Biochemist: The target is KdpE, an OmpR-family response regulator from Actinomycetes.

Target sequence: MGDLVIDLARKRVAREGTDVRLTPTEWAFLELLARNAGRLVTREQVLREVWGPGYEHESHYLRVYAAQLRRKLEADPARPRHLLTTSGLGYTLEP

Starting minibinder: SNNDFSKDVGEEEYTDEELSSMYKFLLKGAKKDYRYFKREGDTEDAREEKRKIKFYRKRATKFYKKYLKRVRNRRGGRGQ

The two are predicted to dock like this:
Amino acid sequence: MGDLVIDLARKRVAREGTDVRLTPTEWAFLELLARNAGRLVTREQVLREVWGPGYEHESHYLRVYAAQLRRKLEADPARPRHLLTTSGLGYTLEP
Amino acid sequence: SNNDFSKDVGEEEYTDEELSSMYKFLLKGAKKDYRYFKREGDTEDAREEKRKIKFYRKRATKFYKKYLKRVRNRRGGRGQ
């Protein structure tokens, strides 16, 4: 599904042609997944890259940010097509 | 409403201790985002992050106090 366009150089994301406003933290999470599109990014990797060291035990709190991103980026947040969870492990962004 | 910042948390799935920790984690993110928007002059976005900060701080405190109350009761409380 090509309705989601992520522009890493400009740090912008659009859904169905409309720019979607993200916070810096939301953007950092999305950017990491987009740079690894199609590949599993573990929860621990997300924490390390976005929050830095010291948060290794808080990986399950990422589901709140994933839900927030899905609400902004998915046509149906309950049935995501782009931001996918592998339960217990991490996230994958599918183009 | 637009300002229901607990909507994505799923509070019923977590203990008071976990909720306190979760809201502290969210609070740190909101503070970082707030400082960024404030510096950039993005007044509307900064205001939204400020509302998140207020909400997350209240919830973190609420659930921390509930957790402490339960811990005291489990350890025999005040002996009353």
């Amino acid at each position: 599904m090509g309705d989601l366009v992520i522009d890493l150089a400009r740090k912008r994301v659009a859904r169905e042609g409309t720019d979607v406003r993200l916070t810096p933290t939301e953007w950092a999470f999305l950017e990491l997944l987009a740079r690894n599109a199609g590949r599993l990014v573990t929860r621990e990797q997300v924490l390390r890259e976005v929050w830095g060291p010291g948060y290794e035990h808080e990986s399950h709190y990422l589901r709140v940010y994933a839900a927030q991103l899905r609400r902004k980026l998915e046509a149906d947040p309950a049935r995501p097509r782009h931001l996918l969870t592998t339960s217990g492990l991490g996230y994958t962004l599918e183009p | 409403s637009n300002n229901d910042f607990s909507k994505d948390v799923g509070e019923e799935e977590y203990t008071d201790e976990e909720l306190s920790s979760m809201y502290k984690f969210l609070l740190k993110g909101a503070k970082k985002d707030y400082r960024y928007f404030k510096r950039e002059g993005d007044t509307e976005d900064a205001r939204e992050e400020k509302r998140k900060i207020k909400f997350y701080r209240k919830r973190a405190t609420k659930f921390y106090k509930k957790y402490l109350k339960r811990v005291r009761n489990r350890r025999g409380g005040r002996g009353q």

Structural biologist: Every structure and change in binding here is a prediction, not a measurement.

Biochemist: Good or bad for binding: leucine in place of the binder's Phe25, glutamine in place of Lys32, valine in place of Glu44 and asparagine in place of Asp45?

Structural biologist: Phe25 nestles among target Leu47, Trp51, Tyr55, Glu58, Tyr61 and Tyr65, and Asp45 salt-bridges target Arg21; the others make little or no contact. The prediction is very bad. Leucine reaches only Tyr61 and the bridge disappears, both plausible costs. The starting design remains the baseline.

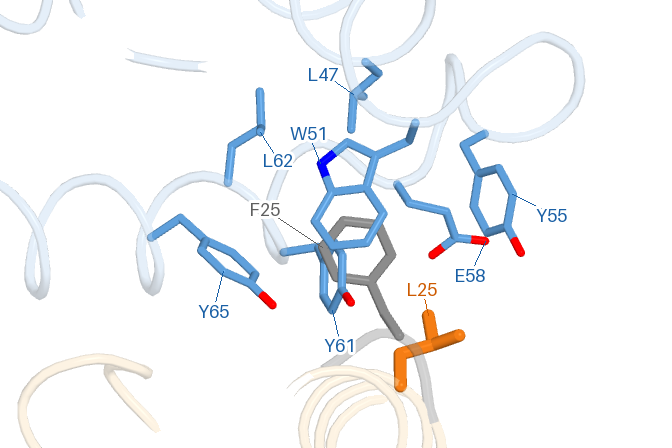
Leucine (orange) in place of Phe25 (gray), with target residues including Trp51 and Tyr61 in blue. The close-ups each come from a single predicted structure, whose polar contacts are dashed; a bond that most other predictions lack is treated as absent in the text.

Biochemist: What happens with glutamine in place of Lys7, phenylalanine in place of Val9, serine in place of Asp33 and glutamate in place of Asp45?

Structural biologist: The originals meet target Arg71, Val64, Thr23 through Thr25, and Arg21, respectively. Predicted binding falls sharply. Serine loses aspartate's hydrogen bonds to both threonines, and glutamate touches Arg21 without bridging, suggesting that reach matters alongside charge.

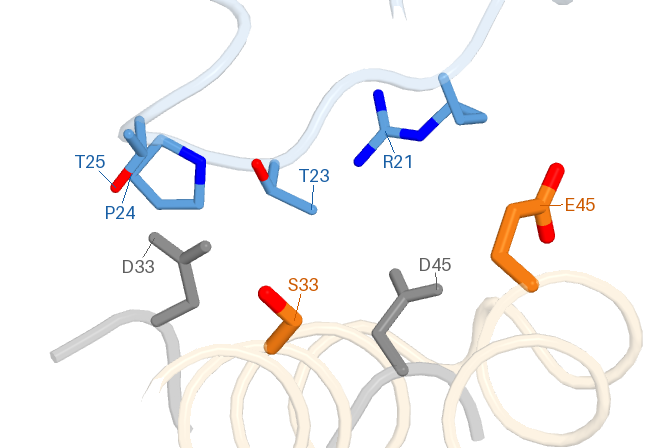
Serine and glutamate in place of Asp33 and Asp45, near target Arg21, Thr23 and Thr25.

Biochemist: Is binding gained with tryptophan in place of Phe5, phenylalanine in place of Tyr14, arginine in place of Ser21 and alanine in place of Leu26?

Structural biologist: Phe5 has no steady partner; Tyr14 hydrogen-bonds target Arg63, Ser21 touches Tyr61, and Leu26 touches Val64 and Tyr65. Yes, a gain is predicted, making this the baseline. Trp5 engages target Gln68, Phe14 lies against His60 and Arg63, binder Arg21 bridges Glu58, and Ala26 keeps Val64. Added packing and charge pairing may both help.

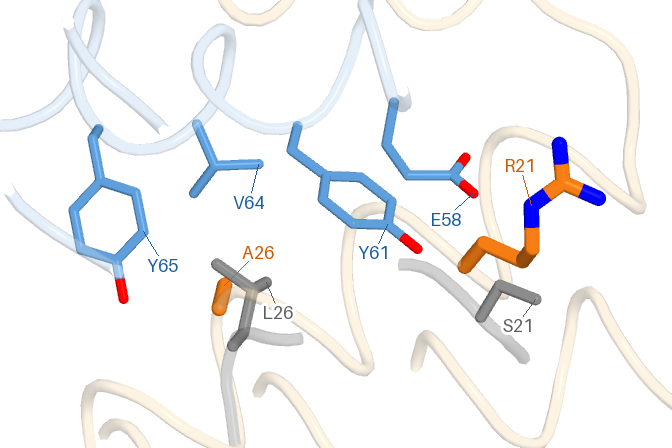
Alanine in place of Leu26 and arginine in place of Ser21, near target Glu58 and Val64.

Biochemist: Good or bad: methionine in place of Phe25, leucine in place of Ala26 and glutamate in place of Asp45?

Structural biologist: Phe25 fills the target's aromatic pocket, Ala26 touches Val64, and Asp45 bridges target Arg21. Very bad, as modelled. Leucine regains target Tyr65, but methionine misses it and Leu47, probably filling the pocket less well. Glutamate again forms no bridge.

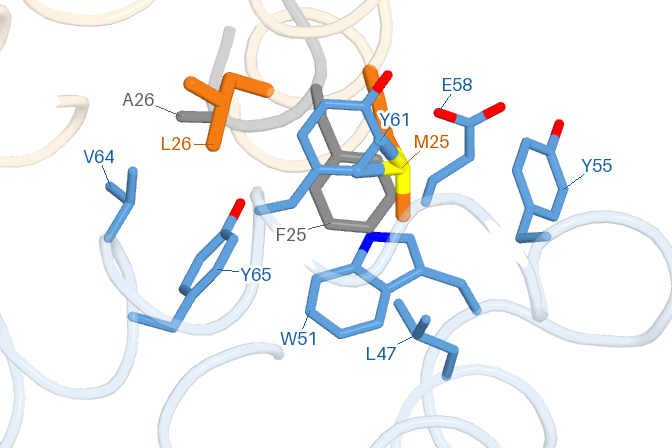
Methionine in place of Phe25 and leucine in place of Ala26, near target Trp51 and Tyr65.

Biochemist: What happens with tryptophan in place of Met22, isoleucine in place of Tyr23 and leucine in place of Phe37?

Structural biologist: Met22 touches target His60 and Arg63, Tyr23 touches Val64, and Phe37 covers Thr23 and Pro24. Computed binding drops steeply. No reliable arrangement emerges, so contacts cannot explain why.

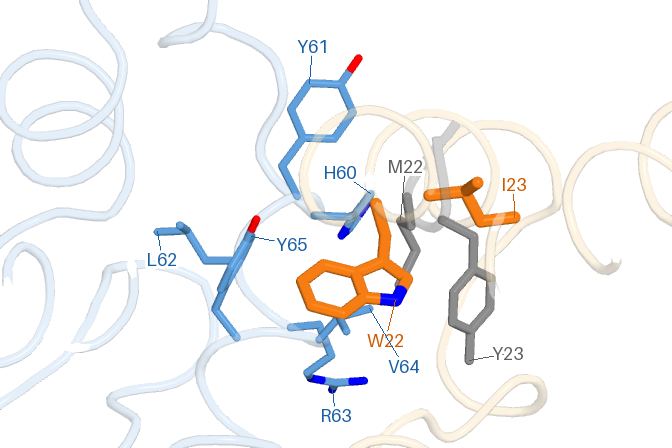
Tryptophan in place of Met22 and isoleucine in place of Tyr23, overlaid on the baseline pose near target His60 and Val64.

Biochemist: Do we gain with phenylalanine in place of Trp5, serine in place of Ala30 and tyrosine in place of Phe37?

Structural biologist: Trp5 engages target Gln68, Ala30 grazes Tyr65, and Phe37 covers Thr23 and Pro24. No, predicted binding declines. Positions 30 and 37 keep their partners, while Phe5 shifts to target Val64, Ala67 and Arg71. Losing the backbone hydrogen bond to Gln68 may contribute.

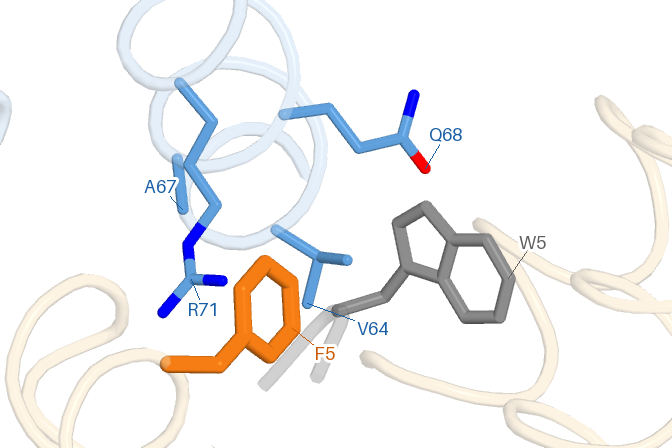
Phenylalanine in place of Trp5 near target Gln68 and Arg71, with the old binder overlaid on the new pose.

Biochemist: Good or bad: arginine in place of Tyr23, lysine in place of Gly29 and aspartate in place of Glu49?

Structural biologist: Tyr23 touches target Val64, Gly29 skims Thr25, Trp51 and Tyr65, and Glu49 grazes Thr23. The prediction is very bad. The binder's placement becomes uncertain, so crowding by lysine is only a guess.

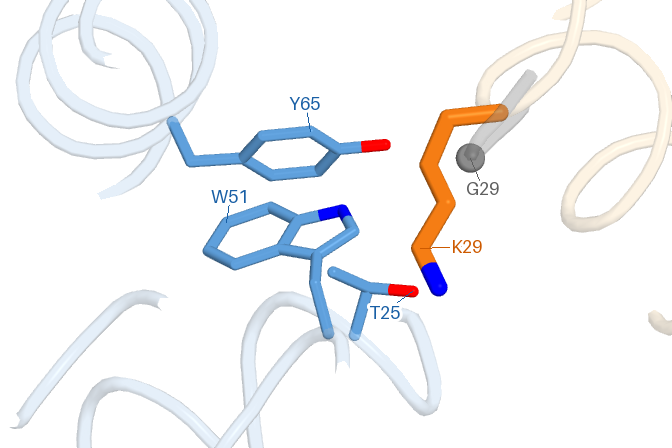
Lysine in place of Gly29, near target Thr25, Trp51 and Tyr65.

Biochemist: What if a step puts isoleucine in place of Val9, tryptophan in place of Phe25 and glutamate in place of Asp45?

Structural biologist: Val9 meets target Arg63 and Val64; the others supply the pocket ring and salt bridge. Expected binding decreases greatly. Isoleucine keeps its partners, but the bridge goes and tryptophan misses target Leu47 and Tyr65, perhaps too bulky to seat properly.

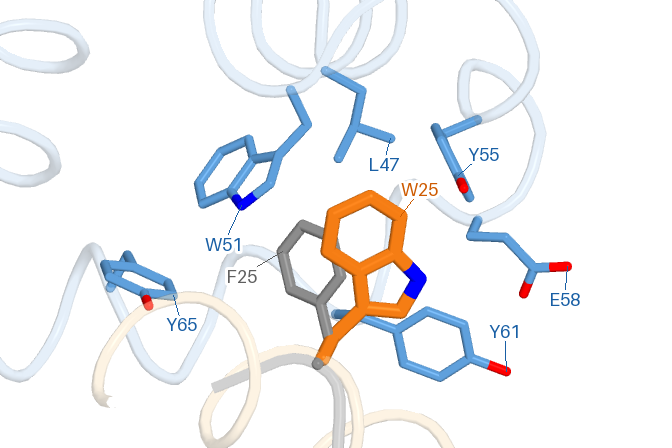
Tryptophan in place of Phe25, near target Leu47, Trp51 and Tyr65.

Biochemist: Is binding gained with tryptophan in place of Lys7, valine in place of binder Arg21, tyrosine in place of Lys28 and glutamine in place of Asp45?

Structural biologist: In order, the originals graze target Ala67, bridge Glu58, hydrogen-bond Tyr55 and bridge Arg21. No, a loss is predicted. Tryptophan reaches target Arg71 and Pro77, valine meets Tyr61, and tyrosine adds Trp51, apparently too little to repay those two salt bridges.

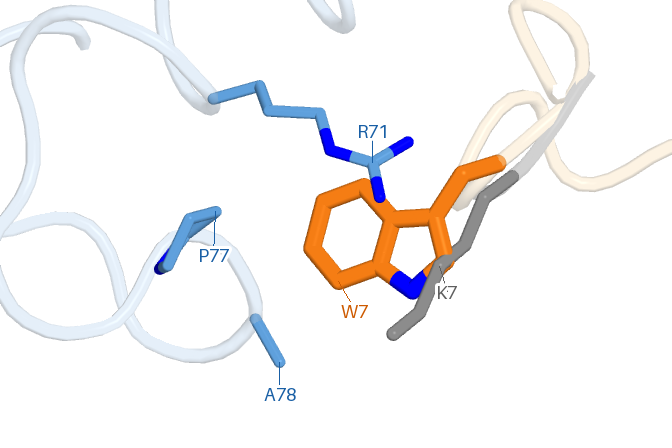
Tryptophan in place of Lys7, near target Arg71 and Pro77.

Biochemist: Good or bad: tryptophan in place of Asp4, histidine in place of Trp5, tyrosine in place of Phe25 and glutamine in place of Asp42?

Structural biologist: Asp4 and Trp5 make backbone hydrogen bonds with target Arg71 and Gln68, Phe25 fills the pocket, and Asp42 grazes target Arg21. Very bad, by prediction. Histidine finds no steady partner, and tyrosine loses target Leu47, Trp51 and Tyr65, possibly because its hydroxyl resists burial.

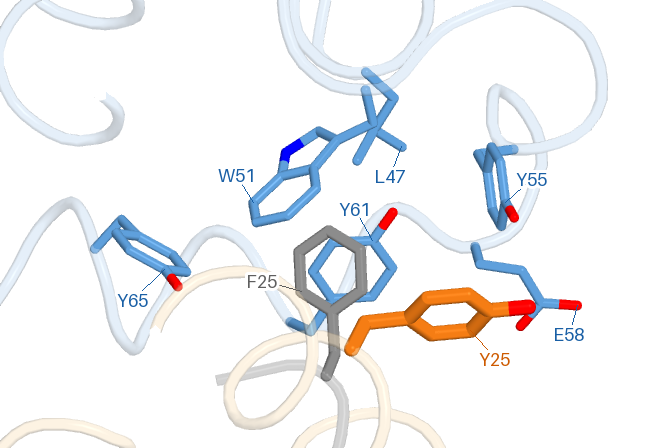
Tyrosine in place of Phe25, near target Trp51, Tyr55 and Glu58.

Biochemist: What happens with aspartate in place of Asn3, isoleucine in place of Ala26 and arginine in place of Lys52?

Structural biologist: Asn3 grazes target Arg71, Ala26 touches Val64, and Lys52 bridges target Glu26 near Lys72. Modelled binding falls sharply. Aspartate makes no lasting contact and arginine loses the bridge. Branched isoleucine still touches Val64 but may displace the helix.

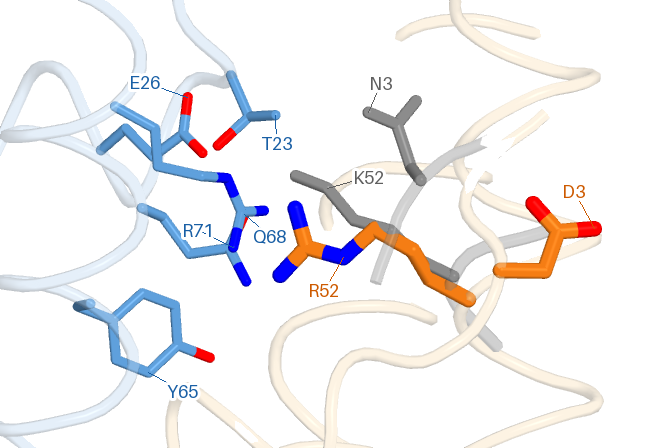
Arginine in place of Lys52 and aspartate in place of Asn3, with target Glu26, Gln68 and Arg71.

Biochemist: Do we gain with glutamine in place of Asp4, asparagine in place of Lys7 and serine in place of both Met22 and Asp45?

Structural biologist: The originals meet target Arg71, Ala67 (faintly), His60 with Arg63, and Arg21, respectively. No, a large loss is predicted. The serines hydrogen-bond target Arg63 and Arg21, probably poor compensation for methionine's packing and aspartate's charge.

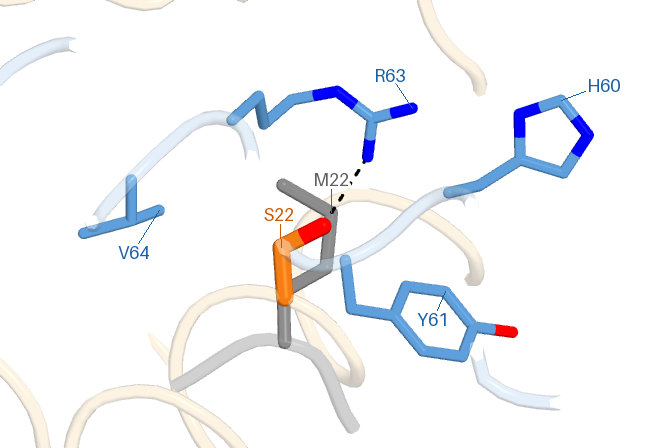
Serine in place of Met22, near target His60, Tyr61 and Arg63.

Biochemist: Good or bad: leucine in place of Lys28, serine in place of Asp33 and tyrosine in place of Phe37?

Structural biologist: Lys28 hydrogen-bonds target Tyr55, Asp33 bonds Thr23 and Thr25, and Phe37 covers Thr23 and Pro24. Very bad, as computed. Those hydrogen bonds vanish and tyrosine misses Pro24. Short, neutral serine probably cannot cap the start of the target's helix as aspartate does.

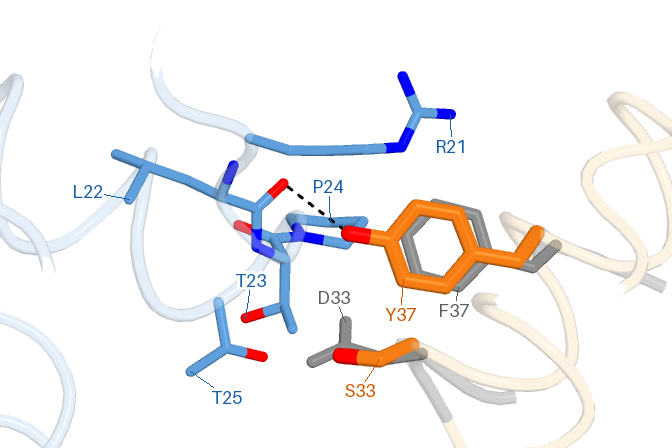
Tyrosine in place of Phe37 and serine in place of Asp33, near target Thr23, Pro24 and Thr25.

Biochemist: What if a step puts lysine in place of Asn3, glycine in place of Asp4 and arginine in place of Lys52?

Structural biologist: Asn3 grazes target Arg71, Asp4 makes a backbone hydrogen bond there, and Lys52 bridges target Glu26. Predicted binding increases, and this becomes the baseline. Binder Ser1 and Lys3 make backbone hydrogen bonds with Arg71, while Arg52 keeps the bridge and adds target Gln68. Glycine may let the terminus settle. Arg52 also appears in a losing step, so context seems to matter.

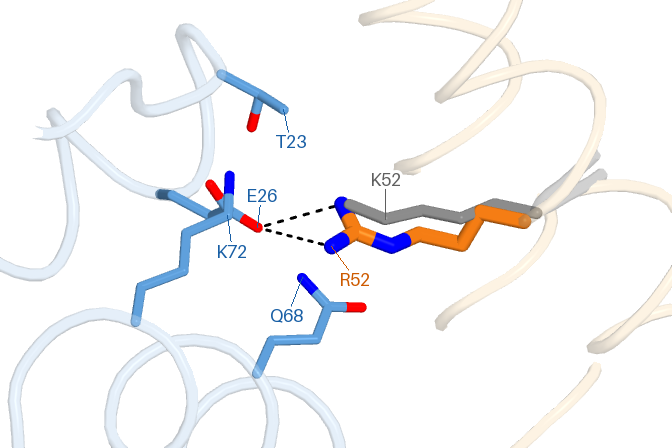
Arginine in place of Lys52, near target Glu26, Gln68 and Lys72.

Biochemist: Is binding gained with leucine in place of Val9, valine in place of Phe25 and arginine in place of Phe37?

Structural biologist: The originals meet target Arg63, the pocket, and Thr23 with Pro24. No, modelled binding is far weaker. Leucine adds packing, but arginine trades its position's packing for a bond to target Leu22's backbone. Valine reaches only target Tyr61, probably underfilling the pocket.

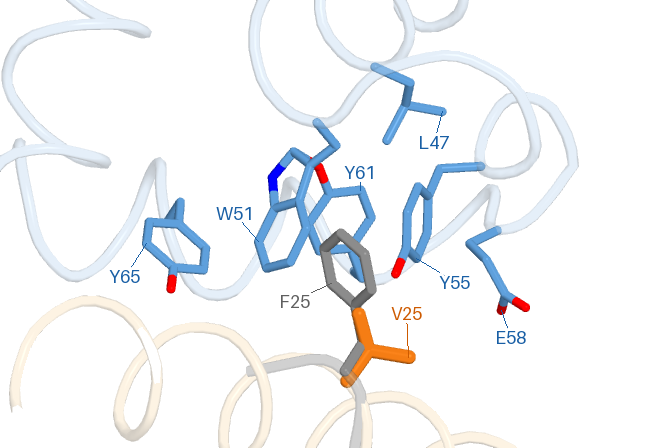
Valine in place of Phe25, near target Trp51 and Tyr61.

Biochemist: Good or bad: lysine in place of binder Arg21 and isoleucine in place of both Tyr23 and Phe25?

Structural biologist: That arginine now rests on target Tyr61, Tyr23 on Val64, and Phe25 in the pocket. The prediction is very bad. Lysine keeps Tyr61, but Ile23 loses contact and Ile25 reaches only target Trp51 and Tyr61, suggesting isoleucine lacks the rings' reach.

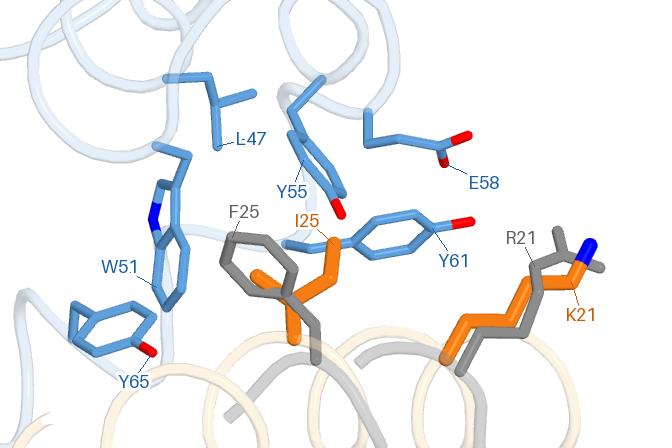
Isoleucine in place of Phe25 and lysine in place of binder Arg21, near target Trp51 and Tyr61.

Biochemist: What happens with tyrosine in place of Lys3, glutamine in place of Met22 and serine in place of Asp33?

Structural biologist: Lys3 bonds target Arg71, Met22 touches His60, Tyr61 and Arg63, and Asp33 holds both threonines. Expected binding drops steeply. The complex is too uncertain to interpret, though serine's earlier loss of hydrogen bonds suggests one cause.

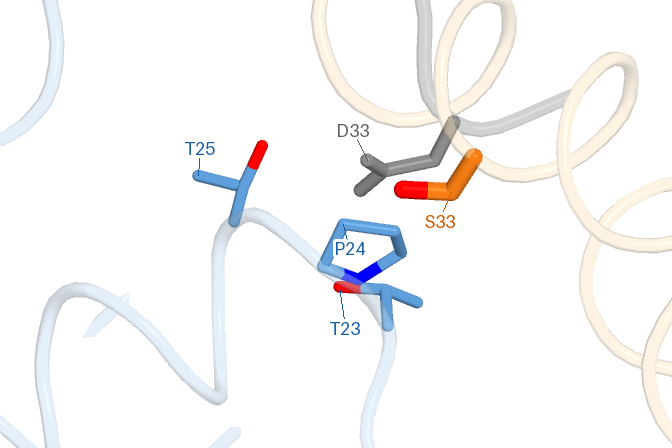
Serine in place of Asp33, near target Thr23, Pro24 and Thr25.

Biochemist: Which design comes out best?

Structural biologist: The baseline carrying Lys3, Gly4, Trp5, Phe14, Arg21, Ala26 and Arg52 has a confidently modelled interface and is predicted to bind far better than the start.

Its sequence: SNKGWSKDVGEEEFTDEELSRMYKFALKGAKKDYRYFKREGDTEDAREEKRRIKFYRKRATKFYKKYLKRVRNRRGGRGQ

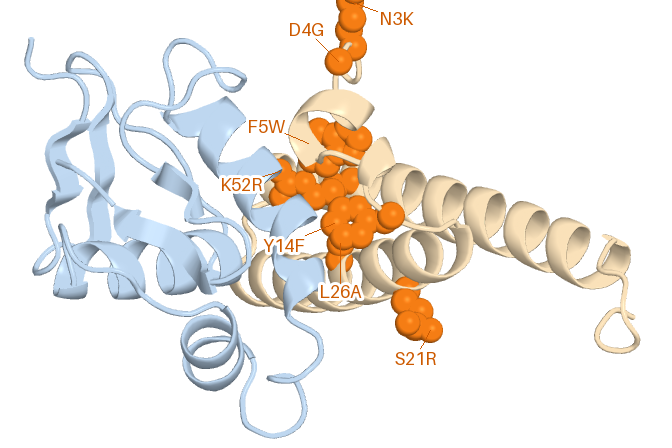
The final complex, with the target pale blue, the binder pale orange and mutated side chains as orange spheres.

Biochemist: So what does this target want?

Structural biologist: Mutations come in groups, so individual roles are inferred. The predictions favor phenylalanine at binder position 25, where every replacement loses target Leu47 and Tyr65. They favor aspartate at 33 for the target's threonines and at 45 for its Arg21, methionine at 22 against its His60 and Arg63, and phenylalanine at 37 over its Pro24. Along the target helix from His60 to Arg71, they favor the binder's aromatic Trp5, Phe14 and Tyr23, small Ala26 and perhaps a flexible terminus, with a positive residue at 52 for target Glu26. They argue against reshaping the pocket ring, enlarging position 26, shortening Asp33 or trading salt bridges for peripheral packing.